# Refining a nanobody against a ribosome silencing factor

The target was the ribosome silencing factor of Acholeplasma, possibly a single domain of it.

Target sequence: MQLLQQTIEILEKINAQDITVYEFLEKSPFYDYFVVATVNERASQSAVGYFNETLKSSIKQVEGKGQTGWLLIDLGDIVVHLFGEKDREFYGFDKRFMELKKKI

Starting nanobody: QLQLVESGGGLVQAGGSLRLSCTASGSVLVMGWFRQGPGKEREFVAYIEVDLGPTYYADSVKGRFTISRDNAKNTLYLQMNSLKSEDTAVYYCAALDDDNPGRSVWGKGTRVTVSS

Predicted complex (target, then binder):
């Protein structure tokens, strides 16, 4: 899966932490993957620029830019959720999607 | 078992508006709309992530359709404005089951016909 690998590589470049992939594929008609990671303010502010460098044509939307502690990058089949540490815990994606976690 | 019931379909003139509803019988993670026009494959229209609230739209409906949700009623809405003949389709509600995240559920559909 080339788009997923590229997404993970970008997140590694910005030093995102706890990069976790939840795999839906044919189990969801909406998307194939959620990619969730923890970012600090610096990484959050730079993330869209890094995605634009290699995946610009794949970006459908970006939400939550700036100081919100949550950033969404919609790549169509892959939806990227970048959280501050406390915000990640609050929304609870890791608990909700535990059974769909892909080993990476 | 999680069930989805659509309503609100009907006949409407081009340029008009219509609102679809979909009520879920249980807890859902994501809800959305797909449609299938005559002689066409089923296509994505819009979806919403229930807790965070971000909405997603197909390019063909952006600016004309609005997806929203009443959490207390467990009901999804699709407000369709500036309707065109190419919006004619059976509209299906779909959801991901909160109690079984690897399971999707579909409604039976509601028919929308847009006349010239």
């Amino acid at each position: 899966m080339q788009l997923l690998q590229q997404t993970i590589e970008i997140l590694e470049k910005i030093n995102a932490q706890d990069i976790t992939v939840y795999e839906f594929l044919e189990k969801s008609p909406f998307y194939d993957y959620f990619v969730v990671a923890t970012v600090n303010e610096r990484a959050s502010q730079s993330a869209v620029g890094y995605f634009n460098e290699t995946l610009k044509s794949s970006i459908k939307q970006v939400e939550g830019k700036g100081q919100t502690g949550w950033l969404l990058i919609d790549l169509g089949d892959i939806v990227v959720h970048l959280f501050g540490e406390k915000d990640r815990e609050f929304y609870g994606f890791d608990k909700r999607f535990m059974e769909l976690k892909k080993k990476i | 078992q999680l069930q989805l019931v659509e309503s609100g379909g009907g006949l409407v003139q081009a340029g008009g508006s219509l609102r679809l509803s979909c009520t879920a019988s249980g807890s859902v993670l994501v809800m959305g709309w797909f449609r299938q026009g005559p002689g066409k494959e089923r296509e994505f229209v819009a979806y919403i992530e229930v807790d965070l609230g971000p909405t997603y739209y197909a390019d063909s409906v952006k600016g004309r359709f609005t997806i929203s949700r009443d959490n207390a009623k467990n009901t999804l809405y699709l407000q369709m404005n500036s309707l065109k003949s190419e919006d004619t389709a059976v509209y299906y509600c779909a959801a991901l089951d909160d109690d079984n995240p690897g399971r999707s559920v579909w409604g039976k559909g509601t028919r929308v016909t847009v006349s010239s």

Residues are numbered sequentially along each chain, without an antibody scheme. The site on the target comprised a loop (F24 and K27 to Y31), a face of strands (including F34, Q61, E63, W70, L72, D74, V79 and H81) and a helical stretch (F93, R96, F97 and L100). All structures and outcomes were computed, and none was checked by experiment. Each variant was made from, and compared with, the best design so far, called the incumbent.

## 1. L52M/P54Y

Binder L52 lay against target W70, F83, Y91 and F93, and binder P54 against W70 and L72. With both replaced, the modelled interface improved, and the variant became the incumbent. M52 kept the leucine's partners except Y91, while Y54 spread over Q61, E63, L72 and D74, hydrogen-bonding to D74. That wider reach may have helped, although neither replacement was tested alone.

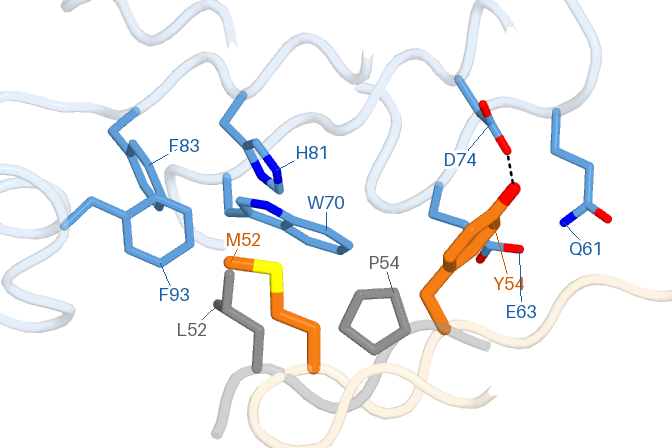
L52M/P54Y near target Q61, W70 and D74, with old side chains gray, new ones orange and target residues blue. Here and below, any dashes link polar atoms that lie close in one sampled model; the description keeps to bonds found in a majority of the models.

## 2. V30Y

Binder V30 rested on target F30. Tyrosine in its place underperformed in silico. The ring also reached target Y31 and F34, but binder Y47 lost Y31, which suggested crowding.

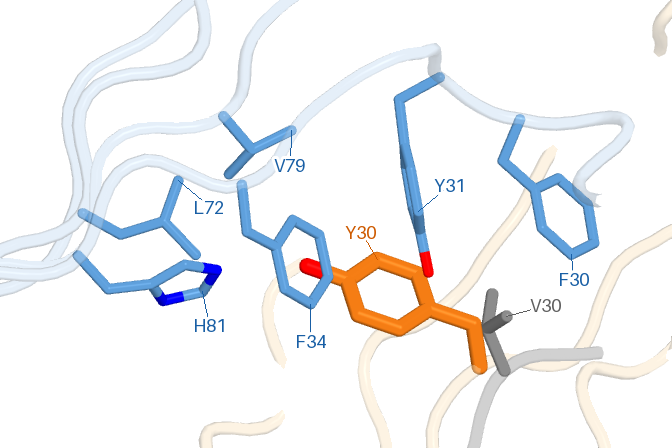
V30Y beside target F30, Y31 and F34.

## 3. D51G/Y54D

Binder D51 formed a salt bridge with target R96, and Y54 hydrogen-bonded to target D74. Predicted affinity fell when both were replaced. Glycine gave up the bridge, and D54 brought negative charge close to the acidic E63 and D74. Either change could have been responsible.

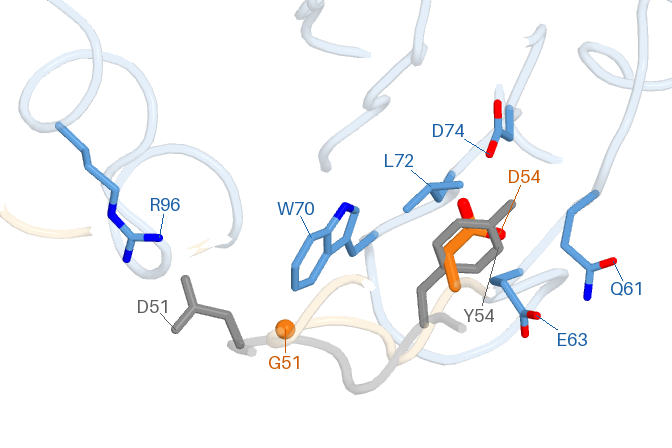
D51G/Y54D with target E63, D74 and R96.

## 4. D51K

Here only binder D51, the partner of target R96, was replaced. The variant ranked lower. Lysine hydrogen-bonded to the backbone of target Y91 but set a positive charge beside R96, probably turning attraction into repulsion.

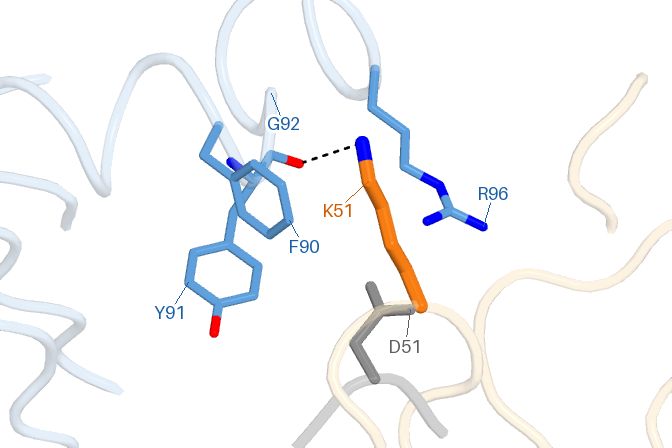
D51K near target Y91 and R96.

## 5. Y54H

Binder Y54 covered target Q61, E63, L72 and D74. Histidine was predicted to be harmless, and the incumbent stayed. Its ring touched the same residues and hydrogen-bonded to E63 and D74, so another polar aromatic could apparently do the job.

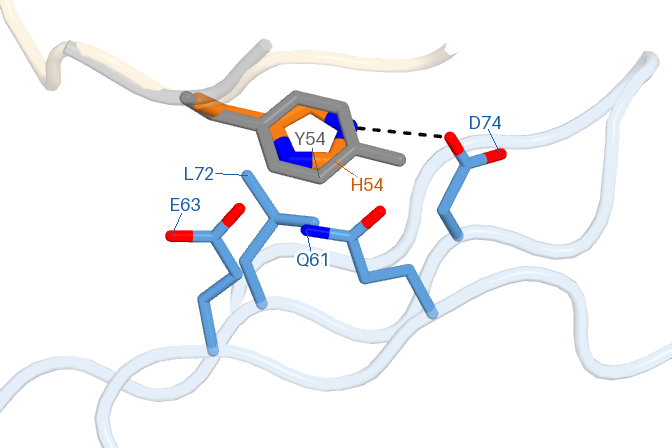
Y54H among target Q61, E63, L72 and D74.

## 6. V30L

Leucine replaced binder V30, next to target F30. The modelled interface deteriorated sharply. L30 added target Y31, but binder Y54 lost its hold on D74 and binder L96 left S28. The longer side chain may have shifted the nanobody's seating.

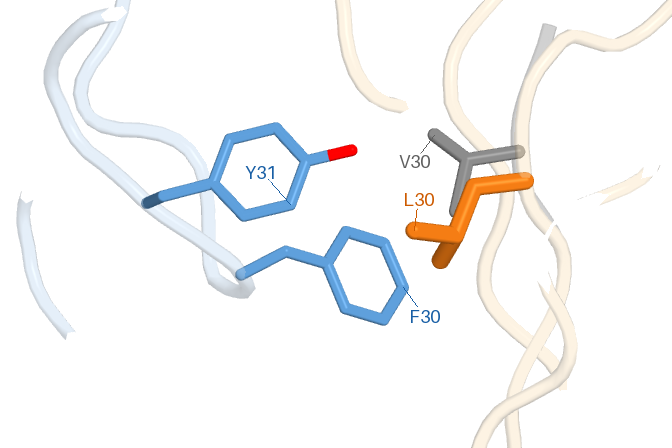
V30L beside target F30 and Y31.

## 7. G102E/S104D

Binder G102 only grazed target K27 and L100, and binder S104 hydrogen-bonded to the K27 backbone. The variant ranked about level and was not adopted. E102 formed a salt bridge with K27, while D104 bonded to K27 backbone to backbone and touched P29. Repulsion between E102 and target E99 may have offset any gain.

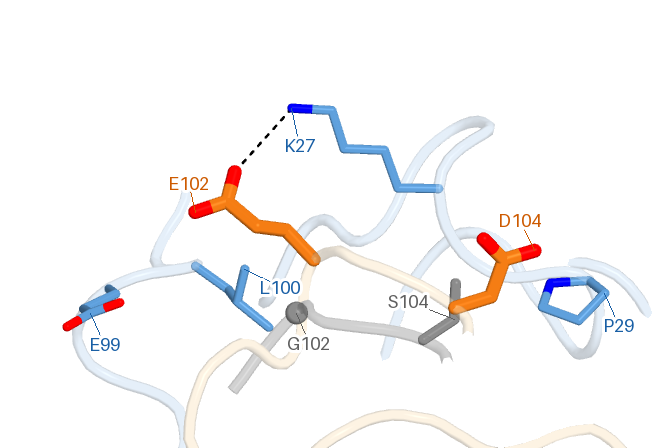
G102E/S104D with target K27, P29 and E99.

## 8. V30I

Binder V30, in contact with target F30, was lengthened by one carbon. The replacement was predicted to be harmful. I30 reached target Y31 while binder Y47 lost it, suggesting that even a little extra bulk was hard to accommodate.

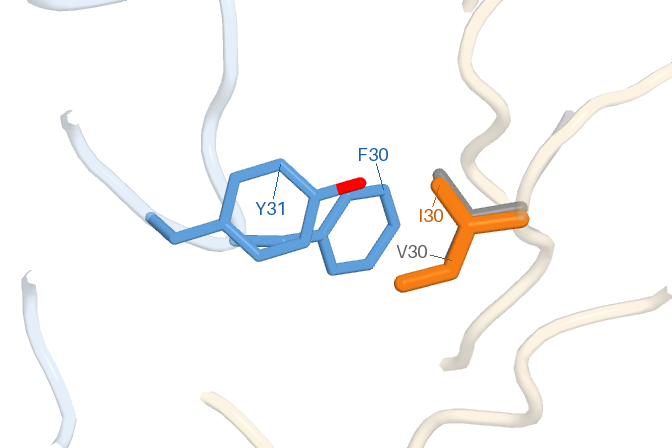
V30I next to target F30 and Y31.

## 9. R103W

Binder R103 made only marginal contact with target K27. With tryptophan there, the variant ranked far lower. The complex could not be modelled reliably, and the arginine's sparse contact did not explain so large a loss.

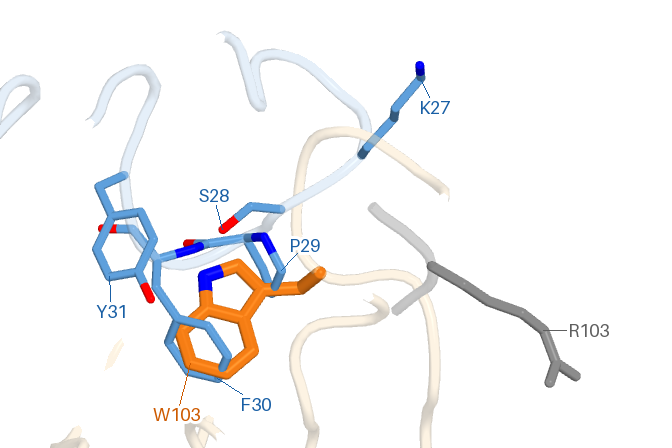
R103W laid onto the incumbent's pose, near target K27 to Y31.

## 10. V30F

Phenylalanine took the place of binder V30 against target F30. Predicted affinity fell. Like tyrosine, it extended to target Y31 and F34 as binder Y47 lost Y31, again pointing to limited room.

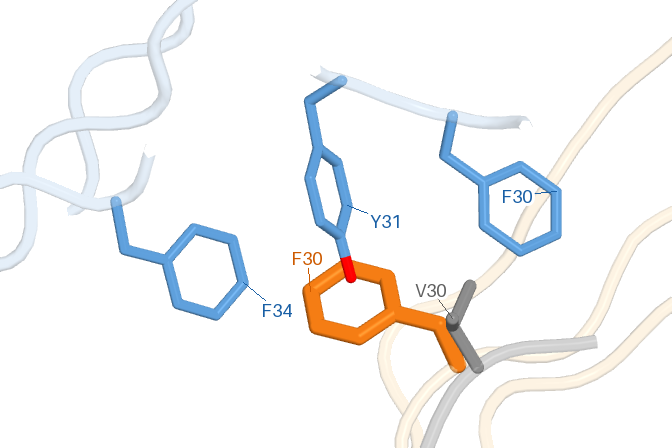
V30F with target F30, Y31 and F34.

## 11. E49M

Binder E49 had no stable target partner, having lost its hydrogen bond to H81 in the first variant. Methionine outperformed it in silico and was carried forward. M49 nestled among target Y31, F34, L72, V79 and H81. A flexible nonpolar chain probably suited this largely hydrophobic patch better than an unpaired charge.

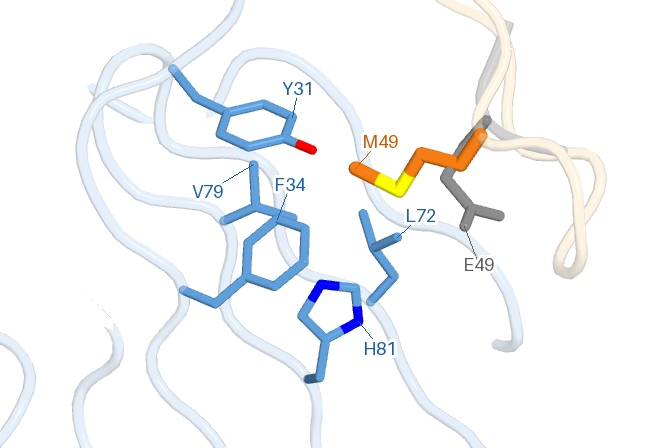
E49M among target Y31, F34, L72, V79 and H81.

## 12. G32E/Y47M

Binder G32 scarcely reached target F30, whereas binder Y47 leaned on both F30 and Y31. The variant underperformed badly in silico, and no dependable binding arrangement emerged. Forcing a charge toward F30 or removing the tyrosine ring might each have been to blame.

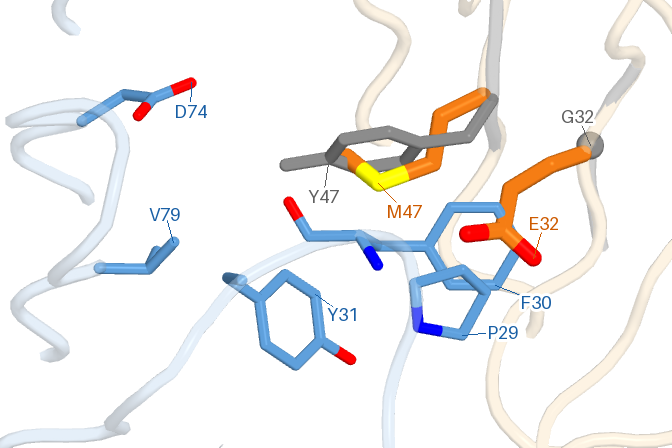
G32E/Y47M laid onto the incumbent's pose, near target P29, F30 and Y31.

## 13. V30S

Binder V30 now touched both F30 and Y31 of the target. With serine, predicted affinity rose, giving a new incumbent. S30 kept both neighbours and hydrogen-bonded to Y31. Its hydroxyl likely supplied a useful polar contact without adding bulk.

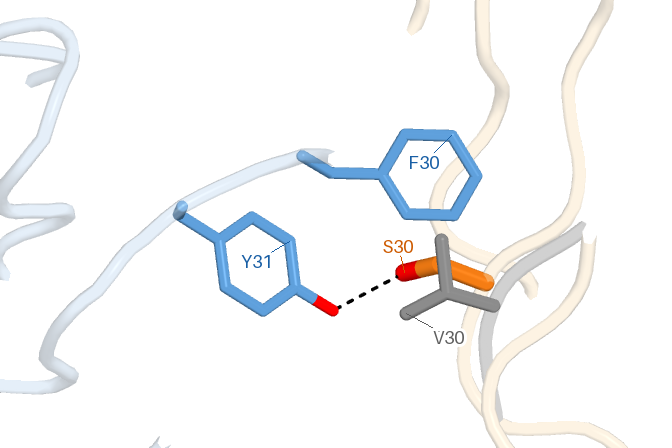
V30S beside target F30 and Y31.

## 14. G102A

Binder G102 sat at the fringe of target K27 and L100. Alanine left the ranking essentially unchanged and was not kept. It settled against K27, a contact apparently too minor to matter.

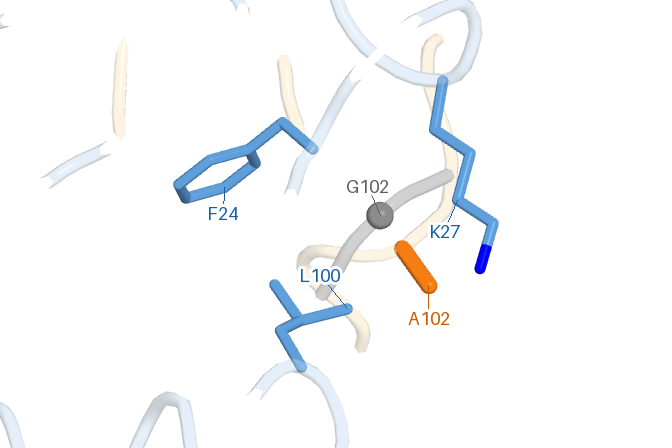
G102A near target F24, K27 and L100.

## 15. L96F

Binder L96 fitted against target F24 and S28 to Y31. The modelled interface held steady with phenylalanine, so leucine remained. F96 gained K27 but gave up P29 and F30, seemingly an even exchange along the target loop.

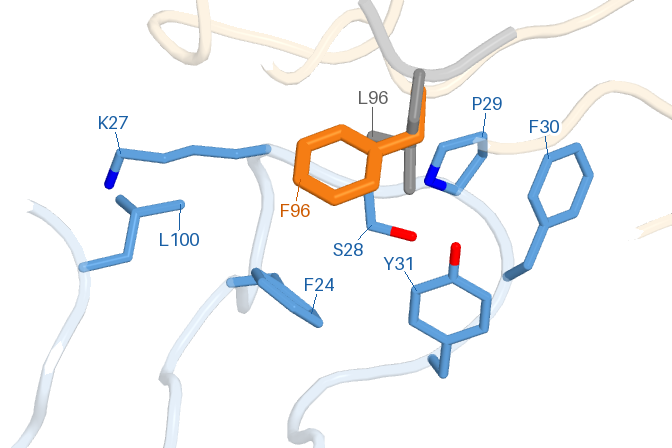
L96F with target F24 and K27 to Y31.

## 16. Y54M

Binder Y54 lay across the target strands, hydrogen-bonded to D74. The methionine variant ranked lower. M54 still touched Q61, E63, L72 and D74, so the missing hydrogen bond or ring was the likely cost.

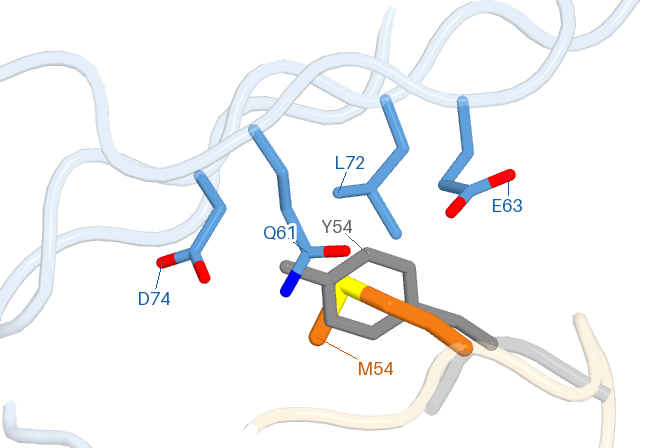
Y54M among target Q61, E63, L72 and D74.

## 17. L29D/T55I

Binder L29 contacted target F24, F34 and F97, and binder T55 made a backbone hydrogen bond to Q61. Predicted affinity hardly moved, and the incumbent stood. D29 kept F97 and traded the other rings for a salt bridge with target R96, perhaps of similar value. I55 preserved the backbone bond, which needed no particular side chain.

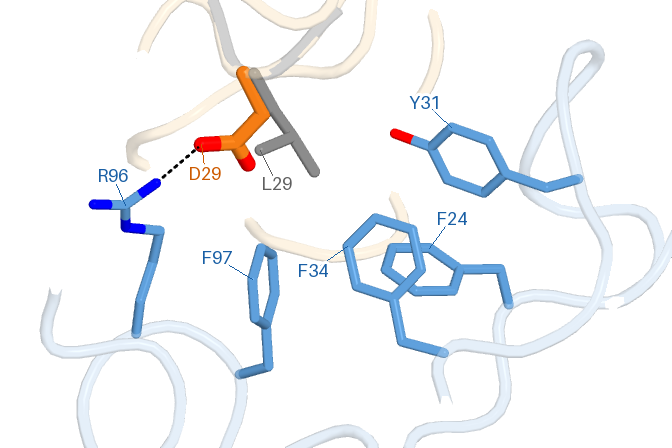
L29D near target F24, F34, R96 and F97.

## 18. Y54V

Binder Y54, spanning target Q61, E63, L72 and D74, was shortened to valine. The modelled interface deteriorated. V54 reached only E63, and was presumably too short to cover the strands as well as unable to bond to D74.

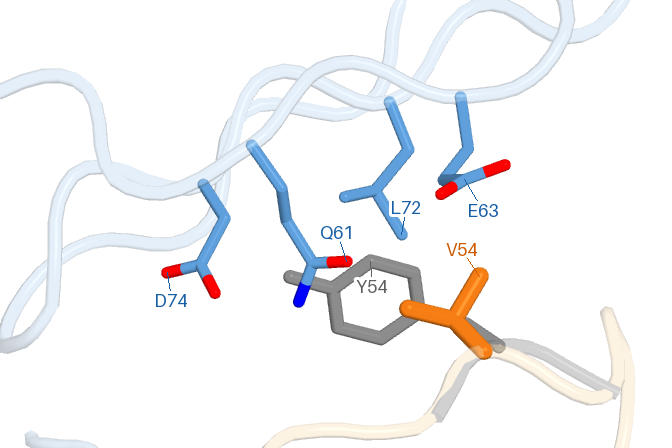
Y54V with target Q61, E63, L72 and D74.

## 19. S30T/G102A

Binder S30 hydrogen-bonded to target Y31, while G102 brushed target K27 and L100. The pair was predicted to be neutral and was not adopted. T30 kept the hydrogen bond, and A102 stayed peripheral. Since threonine resembles valine in size, this supported a role for the hydroxyl itself.

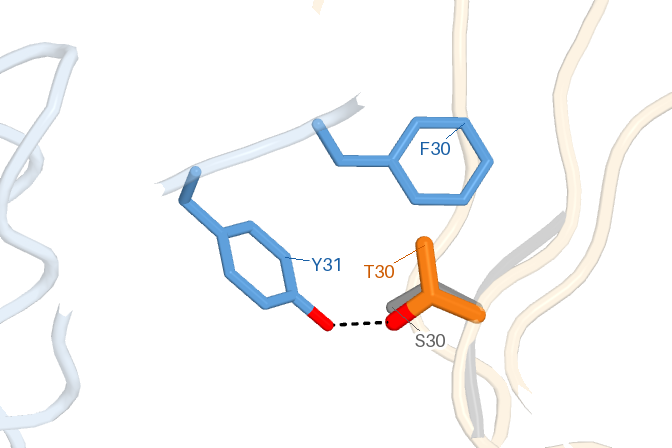
S30T beside target F30 and Y31.

## The resulting design

The best design was variant 13, carrying V30S/E49M/L52M/P54Y. It ranked far higher than the starting nanobody, and its interface was predicted with confidence.

Final nanobody: QLQLVESGGGLVQAGGSLRLSCTASGSVLSMGWFRQGPGKEREFVAYIMVDMGYTYYADSVKGRFTISRDNAKNTLYLQMNSLKSEDTAVYYCAALDDDNPGRSVWGKGTRVTVSS

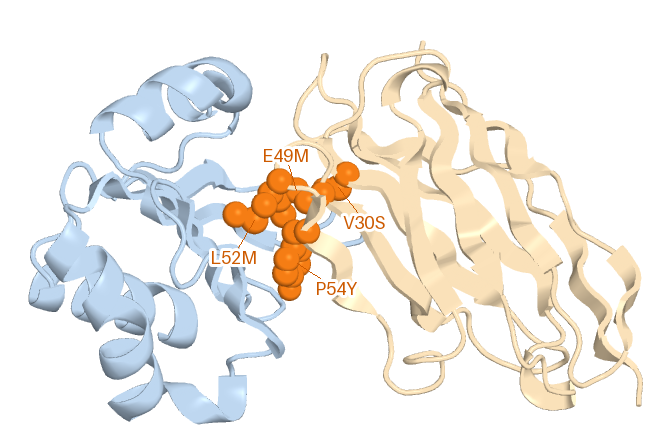
The final complex, with the target pale blue, the binder pale orange and the side chains of V30S/E49M/L52M/P54Y as orange spheres.

## What the predictions favored

On the target's strands, the predictions favored a polar aromatic at binder position 54, tyrosine or histidine, able to hydrogen-bond to D74. They also preferred nonpolar methionine to glutamate at position 49, facing target F34, L72 and H81. Binder M52 covered target W70, though its own contribution was never isolated.

At the target loop, binder position 30 did best with a small hydroxyl-bearing residue, serine or threonine, bonded to Y31. Binder F34, Y47, L96 and W106 supplied the surrounding hydrophobic contacts. At the helix, an acidic binder residue 51 complemented target R96, while positions 29, 55, 96, 102 and 104 tolerated the replacements tried without benefit.

The predictions argued against residues larger than valine at binder position 30, a positive charge at 51, aliphatic side chains at 54, R103W, and the pairs D51G/Y54D and G32E/Y47M. Touching more of the target was not enough when a side chain's size or charge did not match its surroundings.